# Variants of a minibinder against SdhE

The target is the FAD assembly factor SdhE from Gammaproteobacteria.

Target sequence: MNSNCEELGEGYFRWRCRRGMKELDFILNRYLDARFGTMSTTTQTLFNQLLEEQDMLLWYWLSGKQQPEGEYQQFASLVKEICAAGYHQK

Starting binder sequence: QSARDFMNELRAIGRRFVAARRRGTRGGVRAMERLTRELERLQRRFLRAKRNARPKSEDEREYLESYAEAFADAREYFRNALRKAKRRLA

All structures and outcomes here are computed, so they describe the quality of a predicted interface that no experiment has tested.

## Design 1: S66D

Binder S66, on helix 3, only grazes target R18. With aspartate here, predicted affinity is about the same, and the starting design remains the parent. D66 sits near the like-charged target D25, and binder D59 loses its salt bridge to target K22, with no evident net cost.

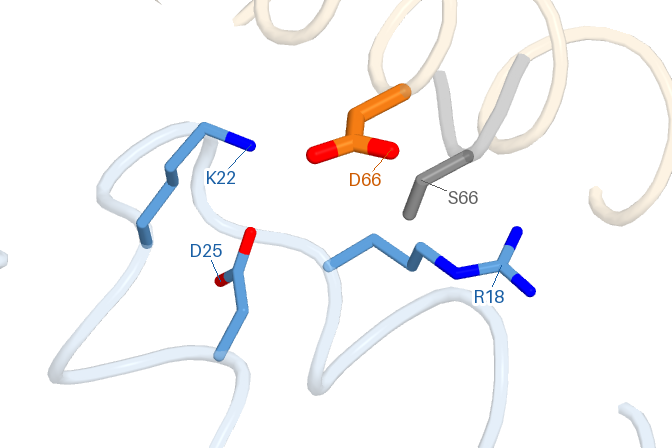
S66D near target R18, K22 and D25, with the old side chain in gray, the new one in orange and target residues in blue. Here and below, any dashes link polar atoms that lie close in one sampled model; the text goes by what most predictions agree on, which may be fewer bonds.

## Design 2: M7L

On helix 1, binder M7 rests against target R19. Leucine makes neither a better nor a poorer predicted binder and is not kept. It hardly reaches R19, which suggests that the methionine contact contributes little.

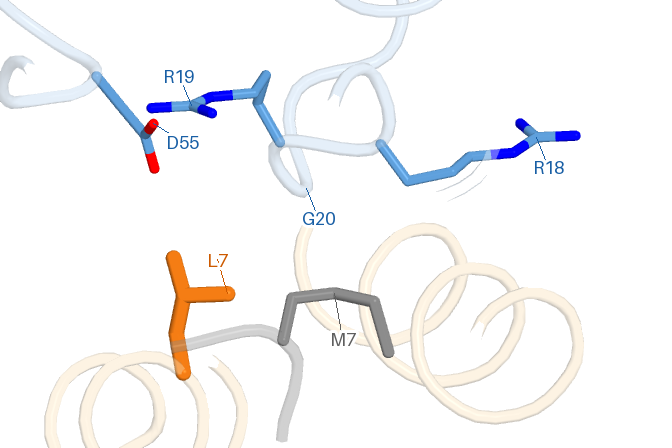
M7L with target R18, R19, G20 and D55.

## Design 3: R22K

Binder R22, further along helix 1, brushes target N2 and N48. The modelled interface holds steady with lysine, and the parent stays. K22 retains the positive charge and makes an equally faint contact with target N4.

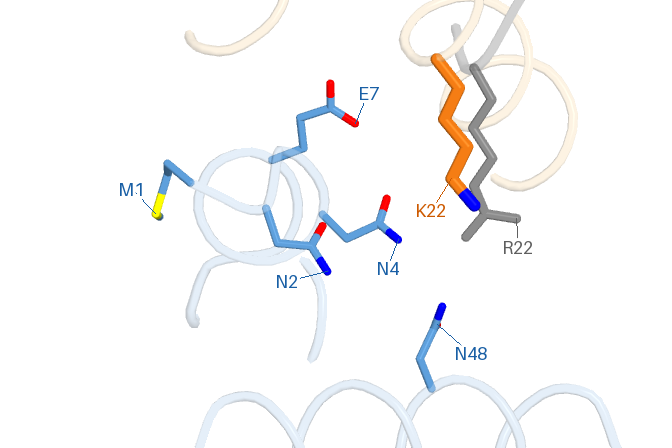
R22K with target M1, N2, N4, E7 and N48.

## Design 4: Y77H

Binder Y77, on helix 3, lies against target Y12 and W15. When it becomes histidine, predicted affinity falls, so tyrosine stays. The binder can no longer be placed reliably, leaving no new contacts to interpret. A smaller, more polar ring may be a poor partner for these two aromatics.

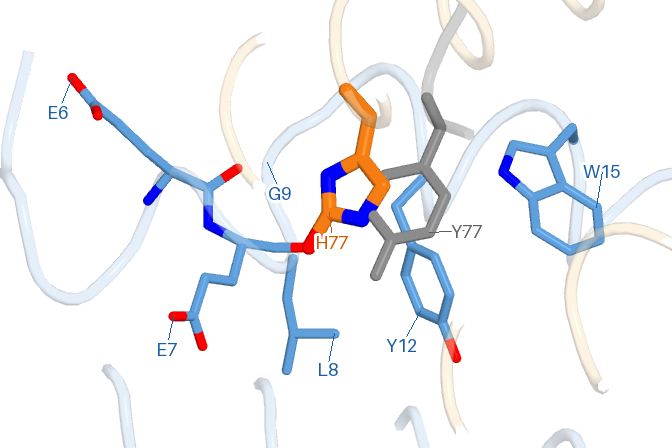
Y77H beside target Y12, W15 and the stretch from E6 to G9.

## Design 5: A70L

This mutation enlarges binder A70, which sits against target R18 from helix 3. It is predicted to weaken binding and is dropped. The bound arrangement is too uncertain to read, but a branched hydrophobic side chain may not fit the space beside R18.

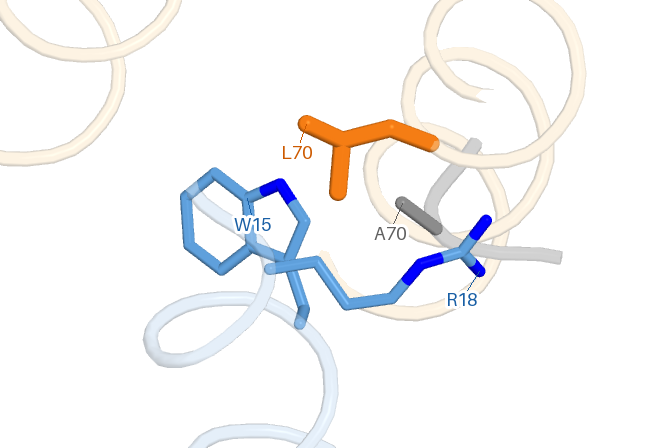
A70L with target W15 and R18.

## Design 6: R4P

Near the start of helix 1, binder R4 contacts target M21 and forms a salt bridge with target D55. Proline leaves predicted affinity roughly level and is not adopted. P4 has no lasting contact with the target, so both interactions look dispensable. Proline is also generally easier to accommodate in a helix's first turn.

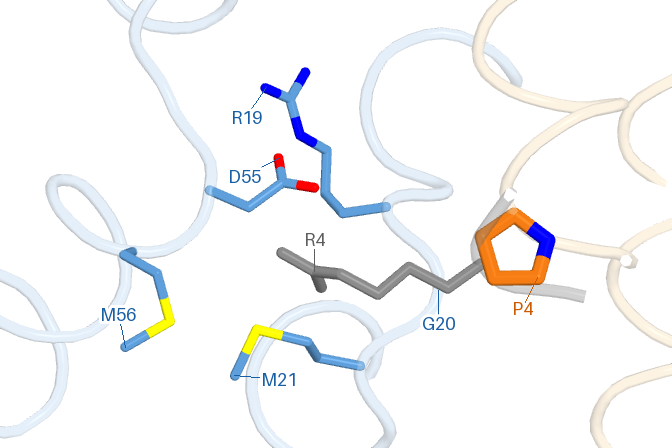
R4P with target R19, G20, M21, D55 and M56.

## Design 7: A70K

Lysine now replaces binder A70, the small residue against target R18. The result is a comparable predicted binder, and alanine stays. K70 lies along target W15 and R18 and hydrogen bonds to the backbone of both.

Elsewhere, binder V18 meets target Y12, binder R21 hydrogen bonds to the target E7 backbone, and binder R11 is no longer close to the like-charged target R19. Against that, binder D59 and Y67 lose target K22 and G20, respectively. Size alone therefore cannot explain the leucine result; lysine's flexibility and polar tip probably help it fit.

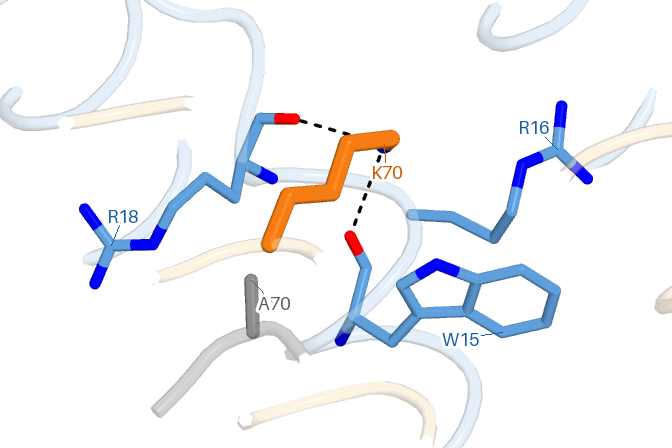
A70K with target W15, R16 and R18.

## Design 8: E69Q

Binder E69, on helix 3, forms a salt bridge with target R18. Neutralizing it to glutamine has no clear effect on predicted affinity, and the parent is retained. Q69 only skims R18, implying that the charge pair is worth little, as is common on solvated surfaces.

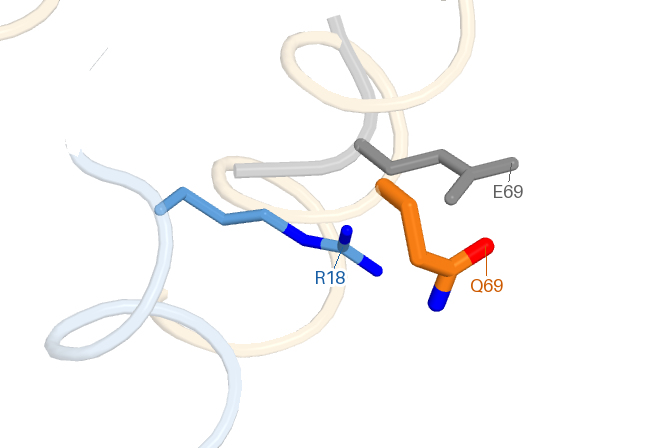
E69Q opposite target R18.

## Design 9: D73L

Binder D73, on helix 3, touches target W15 and pairs with the charge of target R18. With leucine, predicted affinity rises, and this design becomes the parent. L73 gives up the salt bridge and nestles against target R14 and W15. The indole and the aliphatic stem of the arginine probably prefer a hydrocarbon neighbour to a carboxylate, which is costly to strip of water.

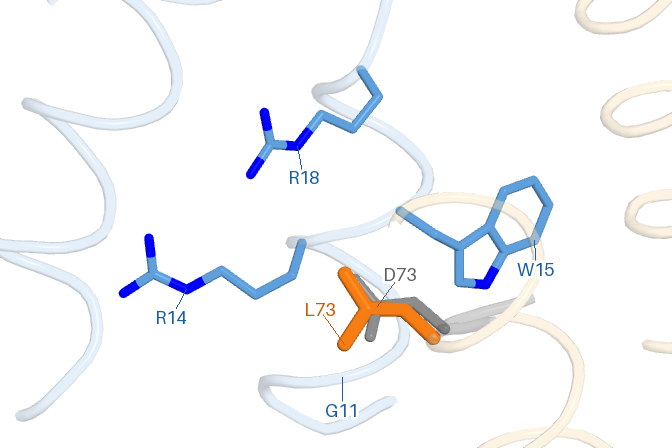
D73L with target G11, R14, W15 and R18.

## Design 10: D59Y

At the beginning of helix 3, binder D59 makes a salt bridge with target K22. The modelled interface is about as good with tyrosine, which is not carried forward. Y59 has only glancing contact with target G20 and M21, so this salt bridge also seems expendable.

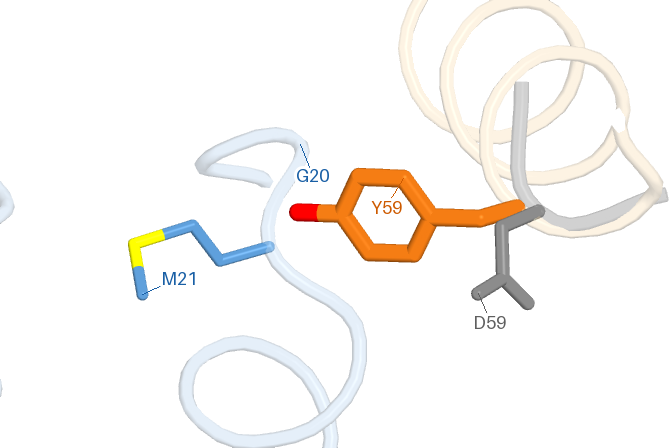
D59Y near target G20 and M21, with the old binder superimposed on the new pose.

## Design 11: E62F

Binder E62, on helix 3, has no persistent contact with the target. Phenylalanine makes a far better predicted binder and joins D73L in the parent. The ring covers target G20, M21, K22 and D25, where a loop runs into a helix.

Binder S66 and R21 gain hydrogen bonds to the backbone of target G20 and E7, respectively, while binder R4 loses its salt bridge to target D55. The gain likely comes from burying surface that glutamate leaves unused, perhaps helped by those hydrogen bonds.

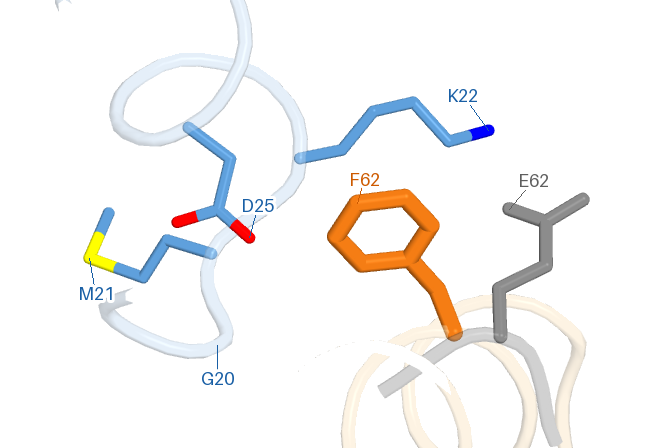
E62F with target G20, M21, K22 and D25, with the old binder superimposed on the new pose.

## Design 12: V18Y

In this parent, binder V18 on helix 1 contacts target L8 and Y12. The modelled interface deteriorates with tyrosine, so valine stays. Y18 keeps L8 but loses Y12, suggesting that the long ring cannot settle where a compact side chain reaches both.

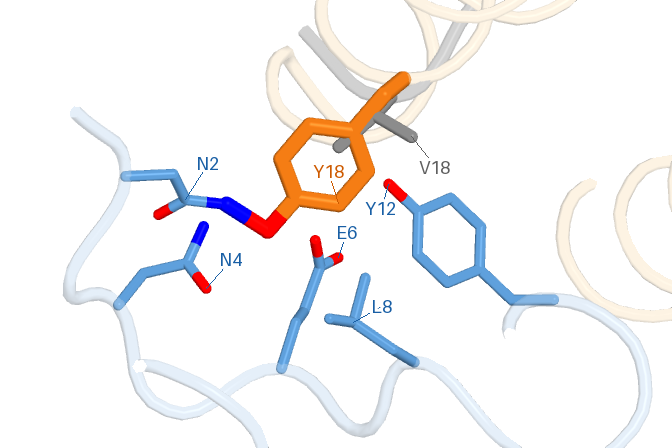
V18Y with target N2, N4, E6, L8 and Y12.

## Design 13: Y63A

Binder Y63, next to F62 on helix 3, leans on target G20. Trimming it to alanine is predicted to strengthen binding, and the mutation enters the parent. A63 still touches G20, so the contacts do not explain the gain. Possibly less bulk lets the helix sit more comfortably against the target loop.

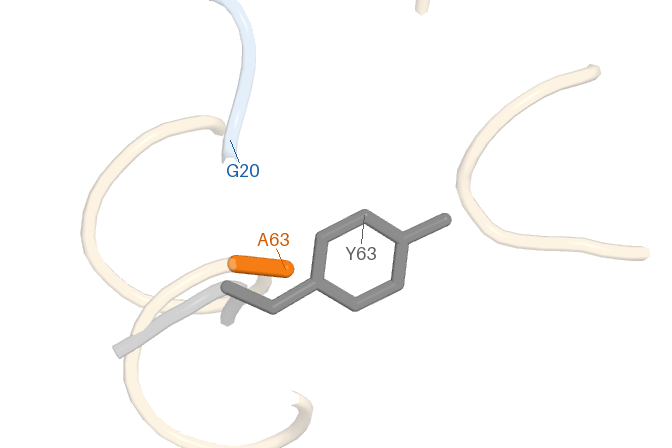
Y63A beside target G20.

## Design 14: E69S

Binder E69 now rests against target R18. Predicted affinity hardly moves with serine, and glutamate is retained. S69 makes only slight contact with R18; binder R21 gains a hydrogen bond to the target E6 backbone, and binder Y77 loses target W15. As with glutamine, position 69 appears permissive.

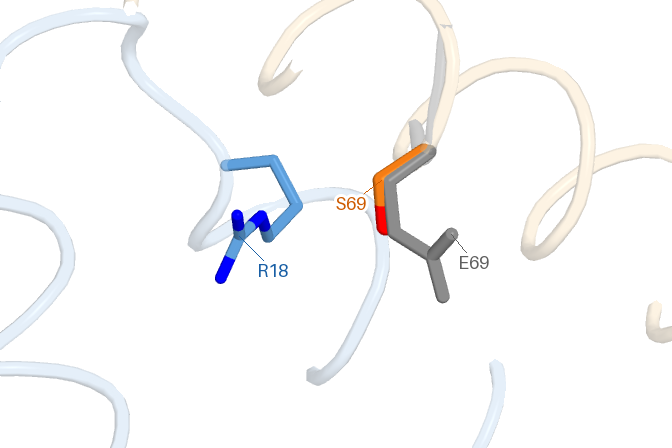
E69S opposite target R18.

## Design 15: K84R

Binder K84, late in helix 3, makes no stable target contact in this parent. Arginine gives an equivalent predicted binder and is not kept. It does not engage the target either, which probably explains the indifference.

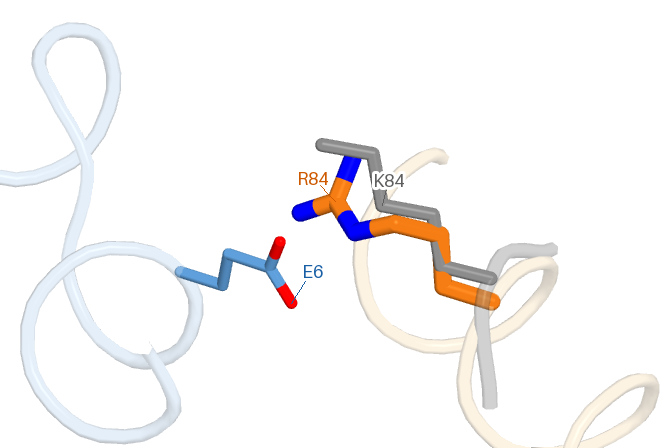
K84R with target E6.

## Design 16: A63S

Serine adds a hydroxyl to binder A63, which touches target G20. The modelled interface neither improves nor deteriorates, so alanine stays. S63 keeps the contact and hydrogen bonds to the G20 backbone, while binder R11 meets target W15. The new bond may only repay the cost of desolvating the hydroxyl.

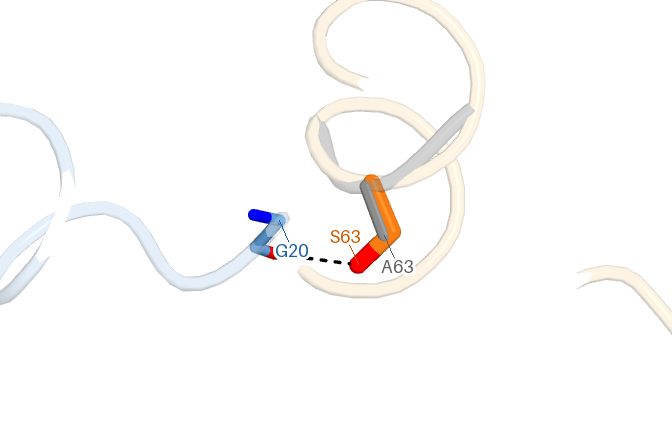
A63S beside target G20.

## Design 17: A74V

Binder A74, on helix 3, lies against target W15. Valine makes a poorer predicted binder and is discarded. V74 still touches W15, but binder Y77 no longer does. That contact also disappears with E69S at no clear cost, so crowding by the branched side chain, or valine's lower helix propensity, may matter more.

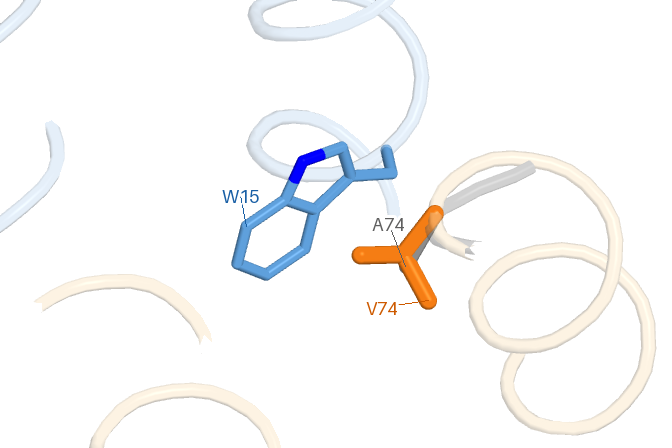
A74V against target W15.

## Design 18: S66N

In this parent, binder S66 hydrogen bonds to target D25 and to the backbone of target G20. Predicted affinity falls with asparagine, and serine stays. N66 keeps the bond to D25 and contacts target R18 and G20, but the backbone bond is gone, which plausibly accounts for the loss. The similarly sized aspartate is tolerated in the starting design, where serine has no such bond to lose.

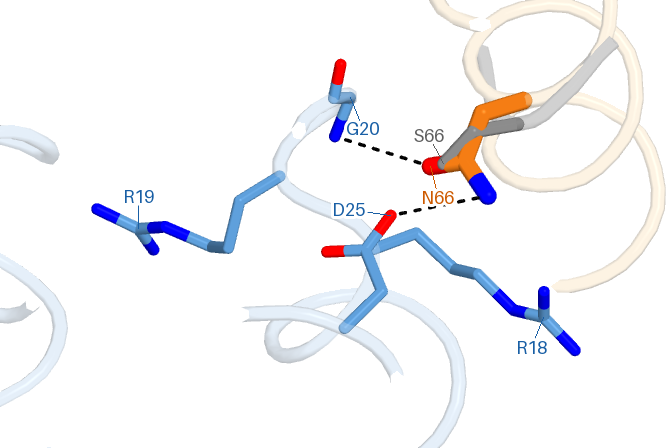
S66N with target R18, R19, G20 and D25.

## The design with E62F, Y63A and D73L

The best design overall carries these three mutations. It is a far better predicted binder than the start, and its interface is modelled with confidence.

Final binder sequence: QSARDFMNELRAIGRRFVAARRRGTRGGVRAMERLTRELERLQRRFLRAKRNARPKSEDERFALESYAEAFALAREYFRNALRKAKRRLA

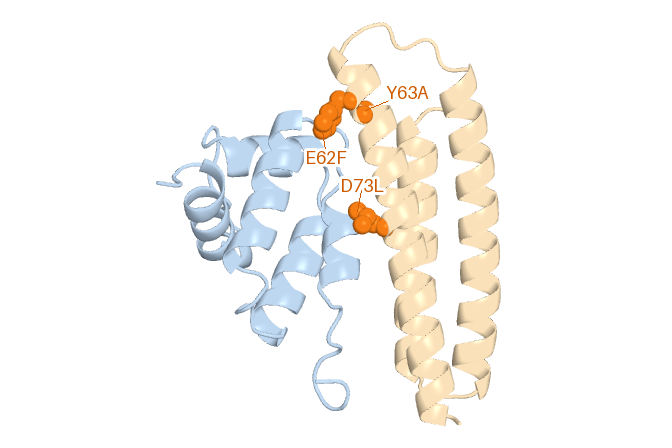
The final complex, with the target in pale blue, the binder in pale orange and the side chains changed by E62F, Y63A and D73L as orange spheres.

## What SdhE wants from a binder

The predictions favor a helix that fits closely against two neighbouring target patches. The first centres on target W15 and Y12. Binder L10, L73, A74 and Y77 surround the tryptophan, while binder V18 spans target L8 and Y12. On the binder, leucine is preferred to aspartate at 73, tyrosine to histidine at 77, alanine to valine at 74, and valine to tyrosine at 18.

The second patch is the target loop from R18 to M21, with the adjoining K22 and D25. Here the models favor an aromatic ring at binder position 62, the largest single gain, together with a small residue at 63 and a serine at 66 that can bond to the loop backbone. Binder position 70 accepts alanine or flexible lysine.

The salt bridges from binder positions 4, 59 and 69 can each be removed with little predicted effect, and the one from 73 is better traded for nonpolar contact. What the predictions discourage is branched bulk at 70 or 74, a large ring at 18, a smaller polar ring at 77, and a replacement at 66 that gives up the hydrogen bond to the target backbone.